Client: The target is a sulfurtransferase of the TusA family, with this sequence: MSDTRLEADVTVNAIGSSCPGPMMDLVGKAKDVDPGTVIRLQSSNEETEPDVSEWASESGNELVDVVDRGDHWDLYVRIDD

My starting antibody Fv is: VH: QVQLQESGPGLVKPSETLSLTCTVSGFSVSDYNWHWVRQAPGKGLEWLGVIDELGETTYNTPFTSRLTISVDTSKNQFSLKLSSVTAADTAVYYCARTEYMVFDHWGQGTLVTVSS VL: EIVLTQSPDFQSVTPKEKVTITCRASQSVLSFLHWYQQKPDQSPKLLIKHAKTLESGIPSRFSGSGSGTDFTLTINSLEAEDAATYYCQQSFRLPYTFGQGTKLEIK

Predicted complex (target, then binder):
């Protein structure tokens, strides 16, 4: 896990949401942004990382990094076309 | 037409606070991430910090105790305050925007000289 | 902090020559590496984004390549107006860092 700060174009706050809330919020935002956008998804659910990783692989998007903030994770996702 | 324009005093005395404002036109300051970058005369570019679309700041390590970046959405501006300046802080200061993690717009830069 | 090292620091070149500038990162930056041109008394100007994508309005004689740690900016047929200092910059990790710059002069 990395403590390094990354920049994002937009943030989706899903802290406190249970599965599948964080994934639904990510997928919804991904449909509304341009290719090249980096989304920071914030989630306190430990299952979000494997779910995002699987979704990115299947959809052609990229999970760039996951950062543990202590009380939540920041997941950085670059949206491809 | 998108423009970023730095403004503020060009001369600051040692130990005082350097204060600059970047006025943004063509975009809402709320929609992007905004940076300050400086360049000492004859030297390379140095990243100072960013304020993101949520209003959260990240500062380069040497500046964490002296630097404040803030945003004023009502004026569509963001600003820099660098406290306790010395001659080493003499530089051209640029405001800049990132989109897709790349600096696509820069201000024209303003020279700030730290001198008695 | 990710250190970017450019080569060469300086080059005096003849118009129409091919010019190659390299940038090496101290750790992988994936494709988050960008190239800027800076002329005297001007702000930096974006040339190449994400290693290889030409910015709109930039002449096609400019190109970029590389990924990870090793990157190259190429000017295929140098023109007099290309005299400037060139910087690479990474946006993979904060703090953002720049290379030390490569100054090109026309002979």
């Amino acid at each position: 896990m990395s403590d390094t700060r990354l920049e994002a174009d937009v943030t989706v706050n899903a802290i406190g949401s249970s599965c599948p809330g964080p994934m639904m919020d990510l997928v919804g935002k991904a449909k509304d942004v341009d290719p090249g956008t980096v989304i920071r998804l914030q989630s306190s659910n430990e299952e979000t990382e494997p779910d995002v990783s699987e979704w990115a692989s299947e959809s052609g998007n990229e999970l760039v990094d996951v950062v543990d903030r202590g009380d939540h994770w920041d997941l950085y996702v670059r949206i491809d076309d | 037409q998108v423009q970023l324009q730095e403004s503020g005093p060009g001369l600051v005395k040692p130990s005082e606070t350097l204060s600059l404002t970047c006025t943004v036109s063509g975009f809402s300051v709320s929609d992007y991430n905004w940076h300050w970058v400086r360049q000492a005369p004859g030297k390379g570019l140095e990243w100072l910090g960013v304020i993101d679309e949520l209003g959260e700041t990240t500062y380069n390590t040497p500046f964490t105790s002296r630097l404040t970046i803030s945003v004023d959405t009502s004026k569509n501006q963001f600003s820099l305050k660098l406290s306790s300046v010395t001659a080493a802080d003499t530089a051209v200061y640029y405001c800049a925007r990132t989109e897709y993690m790349v600096f696509d717009h820069w201000g024209q830069g303003t020279l700030v000289t730290v001198s008695s | 902090e990710i250190v970017l090292t450019q080569s060469p620091d300086f080059q005096s070149v003849t118009p129409k020559e091919k010019v190659t500038i390299t940038c090496r990162a101290s750790q992988s930056v994936l494709s988050f590496l960008h190239w800027y041109q800076q002329k005297p008394d001007q702000s930096p100007k974006l040339l190449i984004k994400h290693a290889k994508t030409l910015e709109s309005g930039i002449p096609s004689r400019f190109s970029g390549s590389g990924s990870g740690t090793d990157f190259t900016l190429t000017i295929n047929s140098l023109e007099a107006e290309d005299a400037a200092t060139y910087y690479c910059q990474q946006s993979f990790r904060l703090p953002y860092t720049f290379g030390q710059g490569t100054k090109l002069e026309i002979k």

Where does it sit on the target?

Consultant: On strands and loops that include target residues Thr4 to Thr11, Asp34 to Arg40, Val64, Asp65 and Arg78. Target Glu7 is hydrogen-bonded by heavy Asn33, His35 and Thr98 and by light Tyr96. Numbering is sequential along each chain. All structures and binding outcomes here are computed rather than measured.

Client: What does heavy Glu53Arg + heavy Leu54Val do?

Consultant: It outperforms the start in silico and becomes the template, the design that further changes build on and are compared with. Heavy position 53 trades hydrogen bonds to target Thr11 for one to the Asp9 backbone. The valine loses leucine's packing on Thr11, while heavy Glu56 gains a salt bridge to target Arg40. Arginine may suit this acidic stretch, but neither change is tested alone.

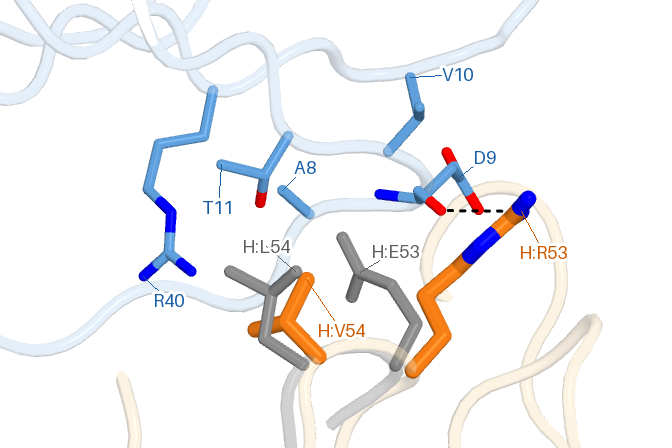
Heavy Glu53Arg + heavy Leu54Val near target Asp9, Thr11 and Arg40, with old side chains gray, new ones orange and target residues blue. Each close-up shows one of several predicted models, with close polar atoms joined by dashes; the text goes by what most predictions agree on, which may be fewer bonds.

Client: And heavy Arg53Met + light Tyr96Thr?

Consultant: The predicted effect is strongly negative. The template's arginine bonds to the target Asp9 backbone and its tyrosine to Glu7. The variant has no reliable pose, so losing those bonds is only a plausible cause.

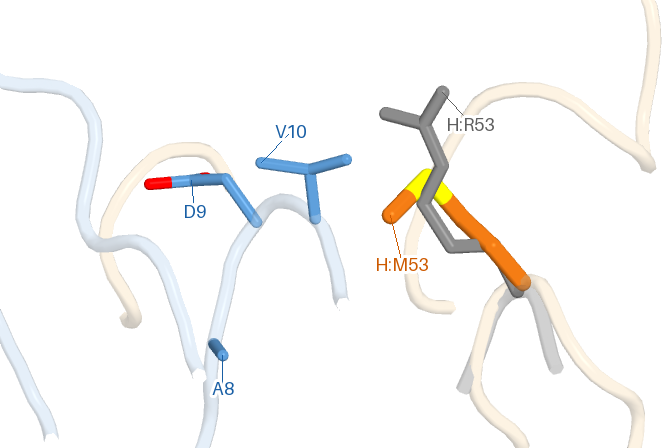
Heavy Arg53Met, overlaid on the template's pose, beside target Ala8, Asp9 and Val10.

Client: How about heavy His35Tyr + heavy Thr58Glu?

Consultant: That underperforms badly in silico. The histidine hydrogen-bonds to target Glu7 and the threonine to Arg5, and their replacements cannot be placed with confidence. Tyrosine may crowd Glu7, whatever attraction glutamate offers Arg5.

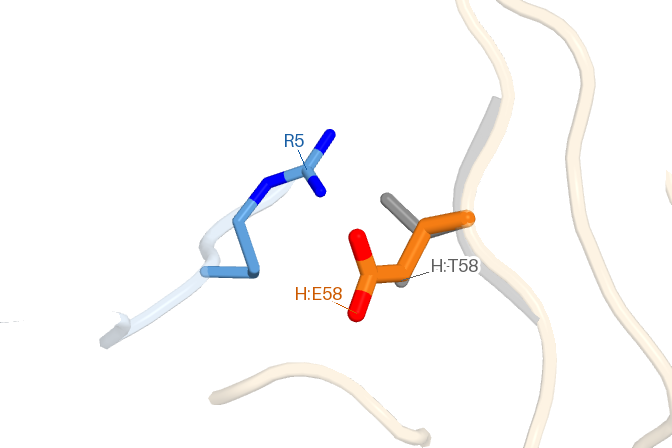
Heavy Thr58Glu, overlaid on the template's pose, beside target Arg5.

Client: What happens with heavy Asn33Tyr + heavy Met101Asn?

Consultant: The predicted effect is large and negative. Heavy Asn33 bonds to target Glu7 and the Ala8 backbone, while heavy Met101 lies against target residues 7 to 9 and Val38. The new contacts are uncertain, but tyrosine may be too bulky, and asparagine too short and polar.

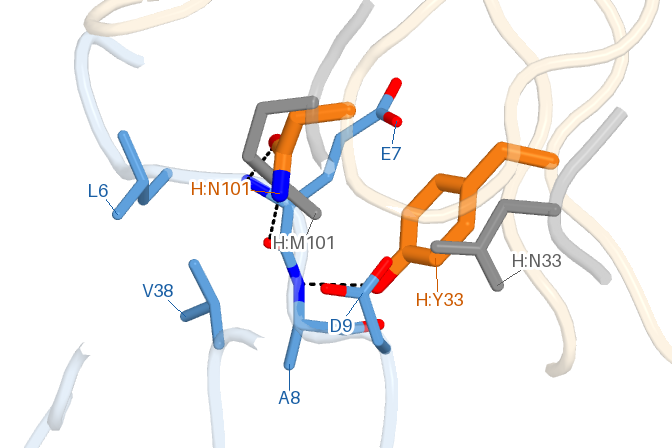
Heavy Asn33Tyr + heavy Met101Asn with target Glu7, Ala8, Asp9 and Val38.

Client: And heavy Tyr100Lys + light Ser91Ala?

Consultant: The predicted effect is positive, and both changes enter the template. Lysine keeps the backbone hydrogen bond to target Asp9, replaces the hydrogen bond to Asp34 with a salt bridge and bonds to the Pro35 backbone, though packing on Thr37 goes. Charge pairing plausibly helps. Light position 91 has no stable target contact either way, but could contribute indirectly.

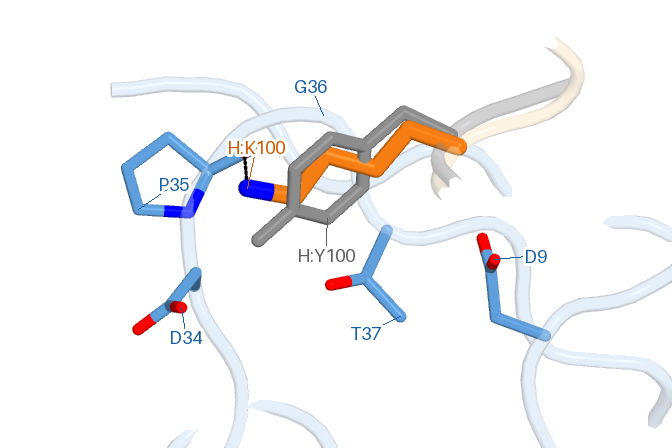
Heavy Tyr100Lys with target Asp9, Asp34, Pro35 and Gly36.

Client: What about heavy Asn33Arg + light Tyr96Lys?

Consultant: It underperforms by a wide margin in silico, with no dependable pose. Both original residues hydrogen-bond to target Glu7. Positive charges could complement glutamate, but these long side chains probably fit its surroundings poorly.

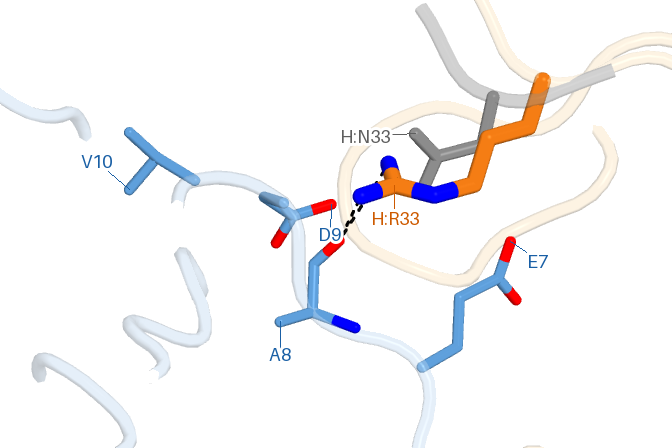
Heavy Asn33Arg with target Glu7, Ala8 and Asp9.

Client: How does heavy Val54Leu + light Phe92Val fare?

Consultant: This design outperforms the template in silico and replaces it. The restored leucine rests against target Thr11 again. Light Val92 only grazes target Leu6 and Val64, where phenylalanine packed against Val64, and light Phe32 gains contact with target Val38. The benefit could come from either chain.

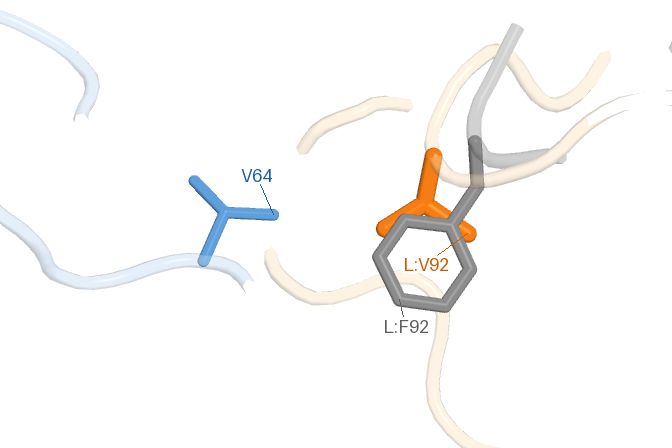
Light Phe92Val beside target Val64.

Client: And heavy Glu56Leu + heavy Thr98Ser?

Consultant: The predicted effect is sharply negative. Leucine forfeits the salt bridge to target Arg40, and serine keeps the hydrogen bond to Glu7 but loses threonine's packing. Contacts to target Leu6, Asp9 and Pro35 also drop away elsewhere, so several losses may add up.

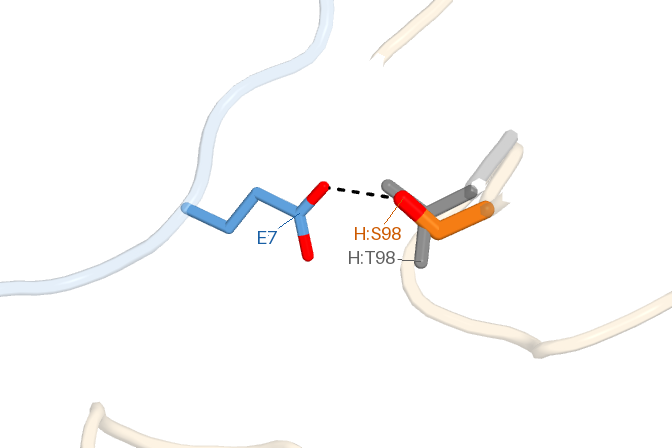
Heavy Thr98Ser beside target Glu7.

Client: What of light Leu30Val + light Phe32Trp?

Consultant: In silico, it underperforms. Both original residues touch target Val64, and neither replacement does, although tryptophan still meets Val38 and Arg78. Uncovering that hydrophobic side chain is a likely cost.

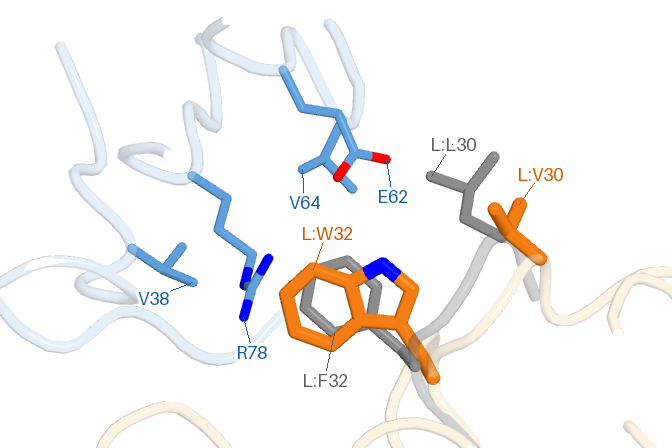
Light Leu30Val + light Phe32Trp with target Val38, Val64 and Arg78.

Client: And light Leu94Phe + light Tyr96Phe?

Consultant: That design underperforms severely in silico, and its pose is unresolved. Light Leu94 nestles against target Arg5 and Leu6 and pairs backbone to backbone with Arg5, which a ring might disturb. Light Phe96 lacks the hydroxyl that bonds to target Glu7.

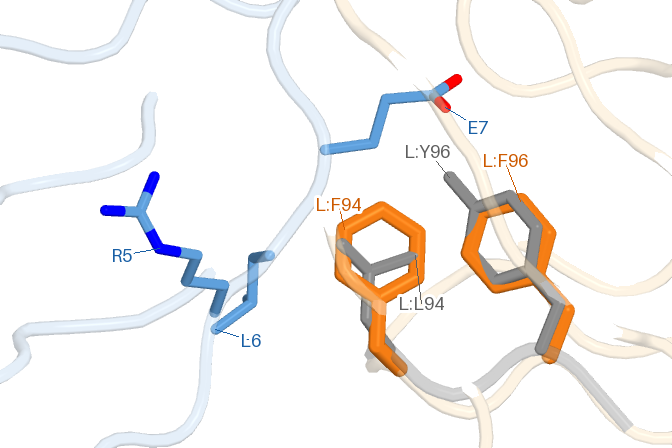
Light Leu94Phe + light Tyr96Phe with target Arg5, Leu6 and Glu7.

Client: What does heavy Arg53Gly + heavy Thr98Ser give?

Consultant: A strongly negative predicted effect. Glycine loses the bond to the target Asp9 backbone, and serine again bonds to Glu7 without packing against it. Both serine designs fare poorly, suggesting that threonine's methyl group matters, though neither isolates it.

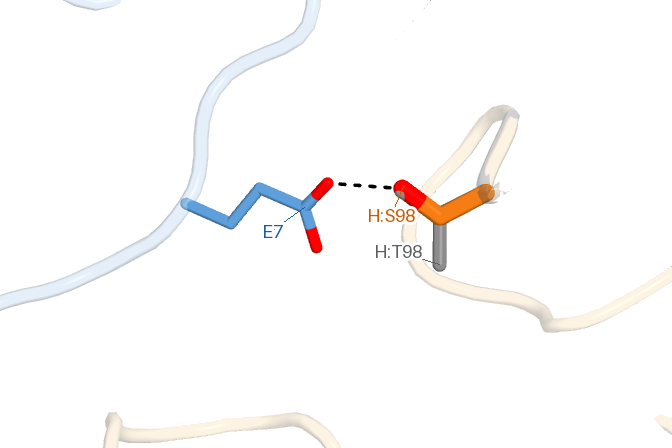
Heavy Thr98Ser shown with target Glu7.

Client: How about heavy Arg53Glu + light Arg93Leu?

Consultant: It underperforms the template in silico. Glutamate bonds to target Thr11 instead of Asp9, and heavy Asp52 regains a salt bridge to target Arg40. Leucine still touches target Leu6 but loses the salt bridge to Asp65. Removing positive charge probably works against this largely acidic site.

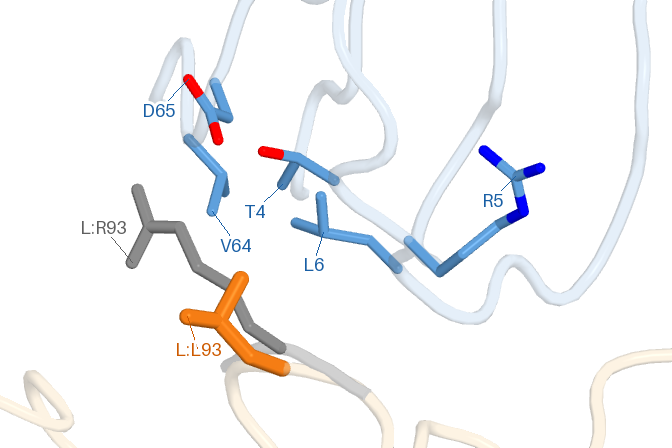
Light Arg93Leu with target Leu6 and Asp65.

Client: And heavy Asn33Thr + heavy Leu54Phe?

Consultant: Here the predicted effect is very negative, with no trustworthy pose. Branched threonine may miss asparagine's bonds to target Glu7 and Ala8. Phenylalanine replaces the leucine lying against Thr11, and its share is unknown.

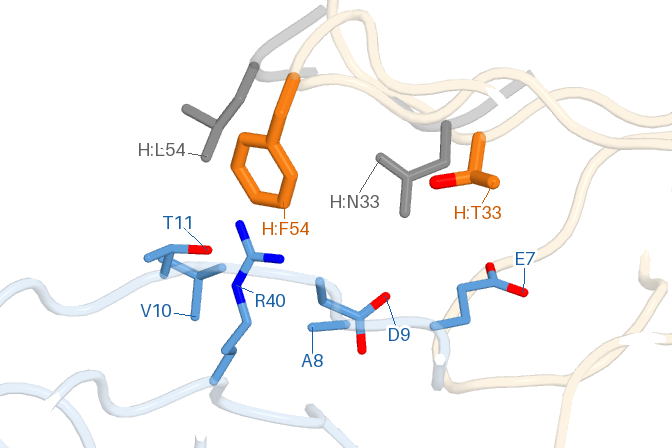
Heavy Asn33Thr + heavy Leu54Phe with target Glu7, Ala8 and Thr11.

Client: What about heavy His35Arg + light Phe32Glu?

Consultant: It greatly underperforms in silico, and its placement is uncertain. Arginine may not fit where histidine bonds to target Glu7. Glutamate puts a charge where a ring covered target Val38, Val64 and Arg78, probably a poor match for the valines.

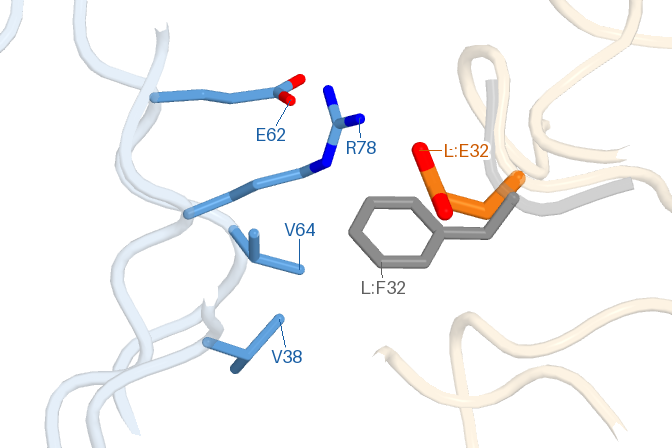
Light Phe32Glu, overlaid on the template's pose, with target Val38, Val64 and Arg78.

Client: And heavy Asp52Glu + heavy Leu54Tyr?

Consultant: The predicted effect is about neutral, so the template stays. The longer glutamate forms a salt bridge with target Arg40, which aspartate only brushed, and touches Glu7. Tyrosine keeps the Thr11 packing, adding Val10 and a bond to the Thr11 backbone. Heavy Thr98 loses its packing on target Glu7, perhaps offsetting those gains.

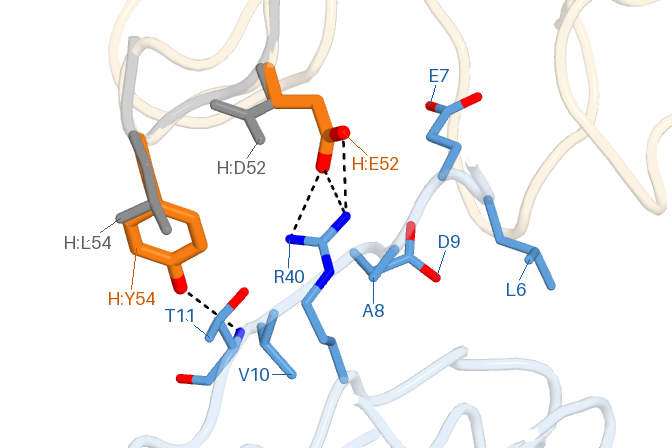
Heavy Asp52Glu + heavy Leu54Tyr with target Glu7, Val10, Thr11 and Arg40.

Client: How does heavy Lys100Leu + heavy Met101Phe do?

Consultant: In silico it underperforms markedly, without a credible pose. Leucine cannot reproduce lysine's side-chain bonds to target Asp34 and Pro35, and rigid phenylalanine may not fit where methionine lies between target Ala8 and Val38.

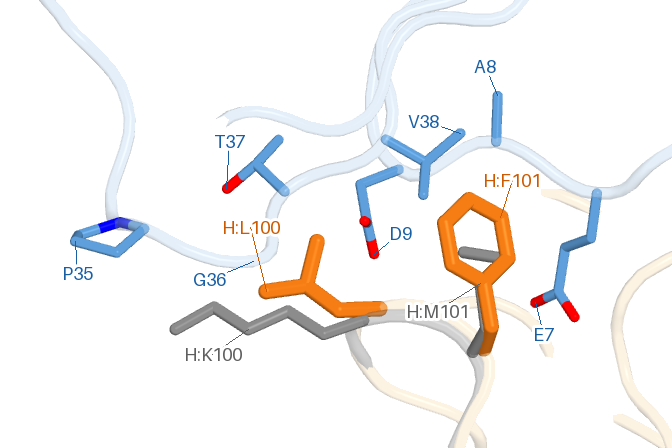
Heavy Lys100Leu + heavy Met101Phe, overlaid on the template's pose, with target Ala8, Asp9, Pro35 and Val38.

Client: Which design ranks highest overall?

Consultant: The one carrying heavy Glu53Arg + heavy Tyr100Lys + light Ser91Ala + light Phe92Val, with heavy Leu54 as at the start. It far outperforms the start in silico, and its interface is confidently predicted. Its sequence is: VH: QVQLQESGPGLVKPSETLSLTCTVSGFSVSDYNWHWVRQAPGKGLEWLGVIDRLGETTYNTPFTSRLTISVDTSKNQFSLKLSSVTAADTAVYYCARTEKMVFDHWGQGTLVTVSS VL: EIVLTQSPDFQSVTPKEKVTITCRASQSVLSFLHWYQQKPDQSPKLLIKHAKTLESGIPSRFSGSGSGTDFTLTINSLEAEDAATYYCQQAVRLPYTFGQGTKLEIK

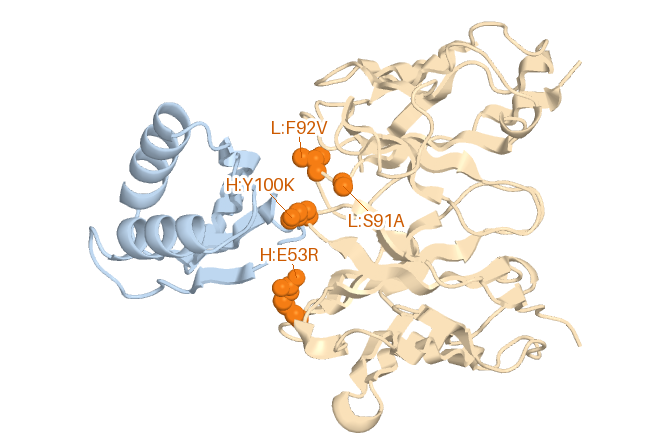
The whole final complex, with the target pale blue, the binder pale orange and side chains that differ from the start as orange spheres.

Client: So what does this target want from a binder?

Consultant: The predictions favor a close polar fit around target Glu7, supplied by heavy Asn33, His35 and Thr98 and light Tyr96. Farther out, they favor complementary charges: heavy Lys100 at target Asp34, light Arg93 at target Asp65 and heavy Glu56 at target Arg40, with heavy Arg53 bonding to the target Asp9 backbone. Hydrophobic side chains complete the interface, with heavy Met101 and light Leu30, Phe32 and Leu94 covering target Leu6, Val38 and Val64. Heavy position 54 looks more tolerant.

Since the changes come in pairs, these single-position preferences are inferences. The predictions argue against crowding or trimming the residues around target Glu7, even to add positive charge, and against giving up the outer salt bridges or uncovering target Val64.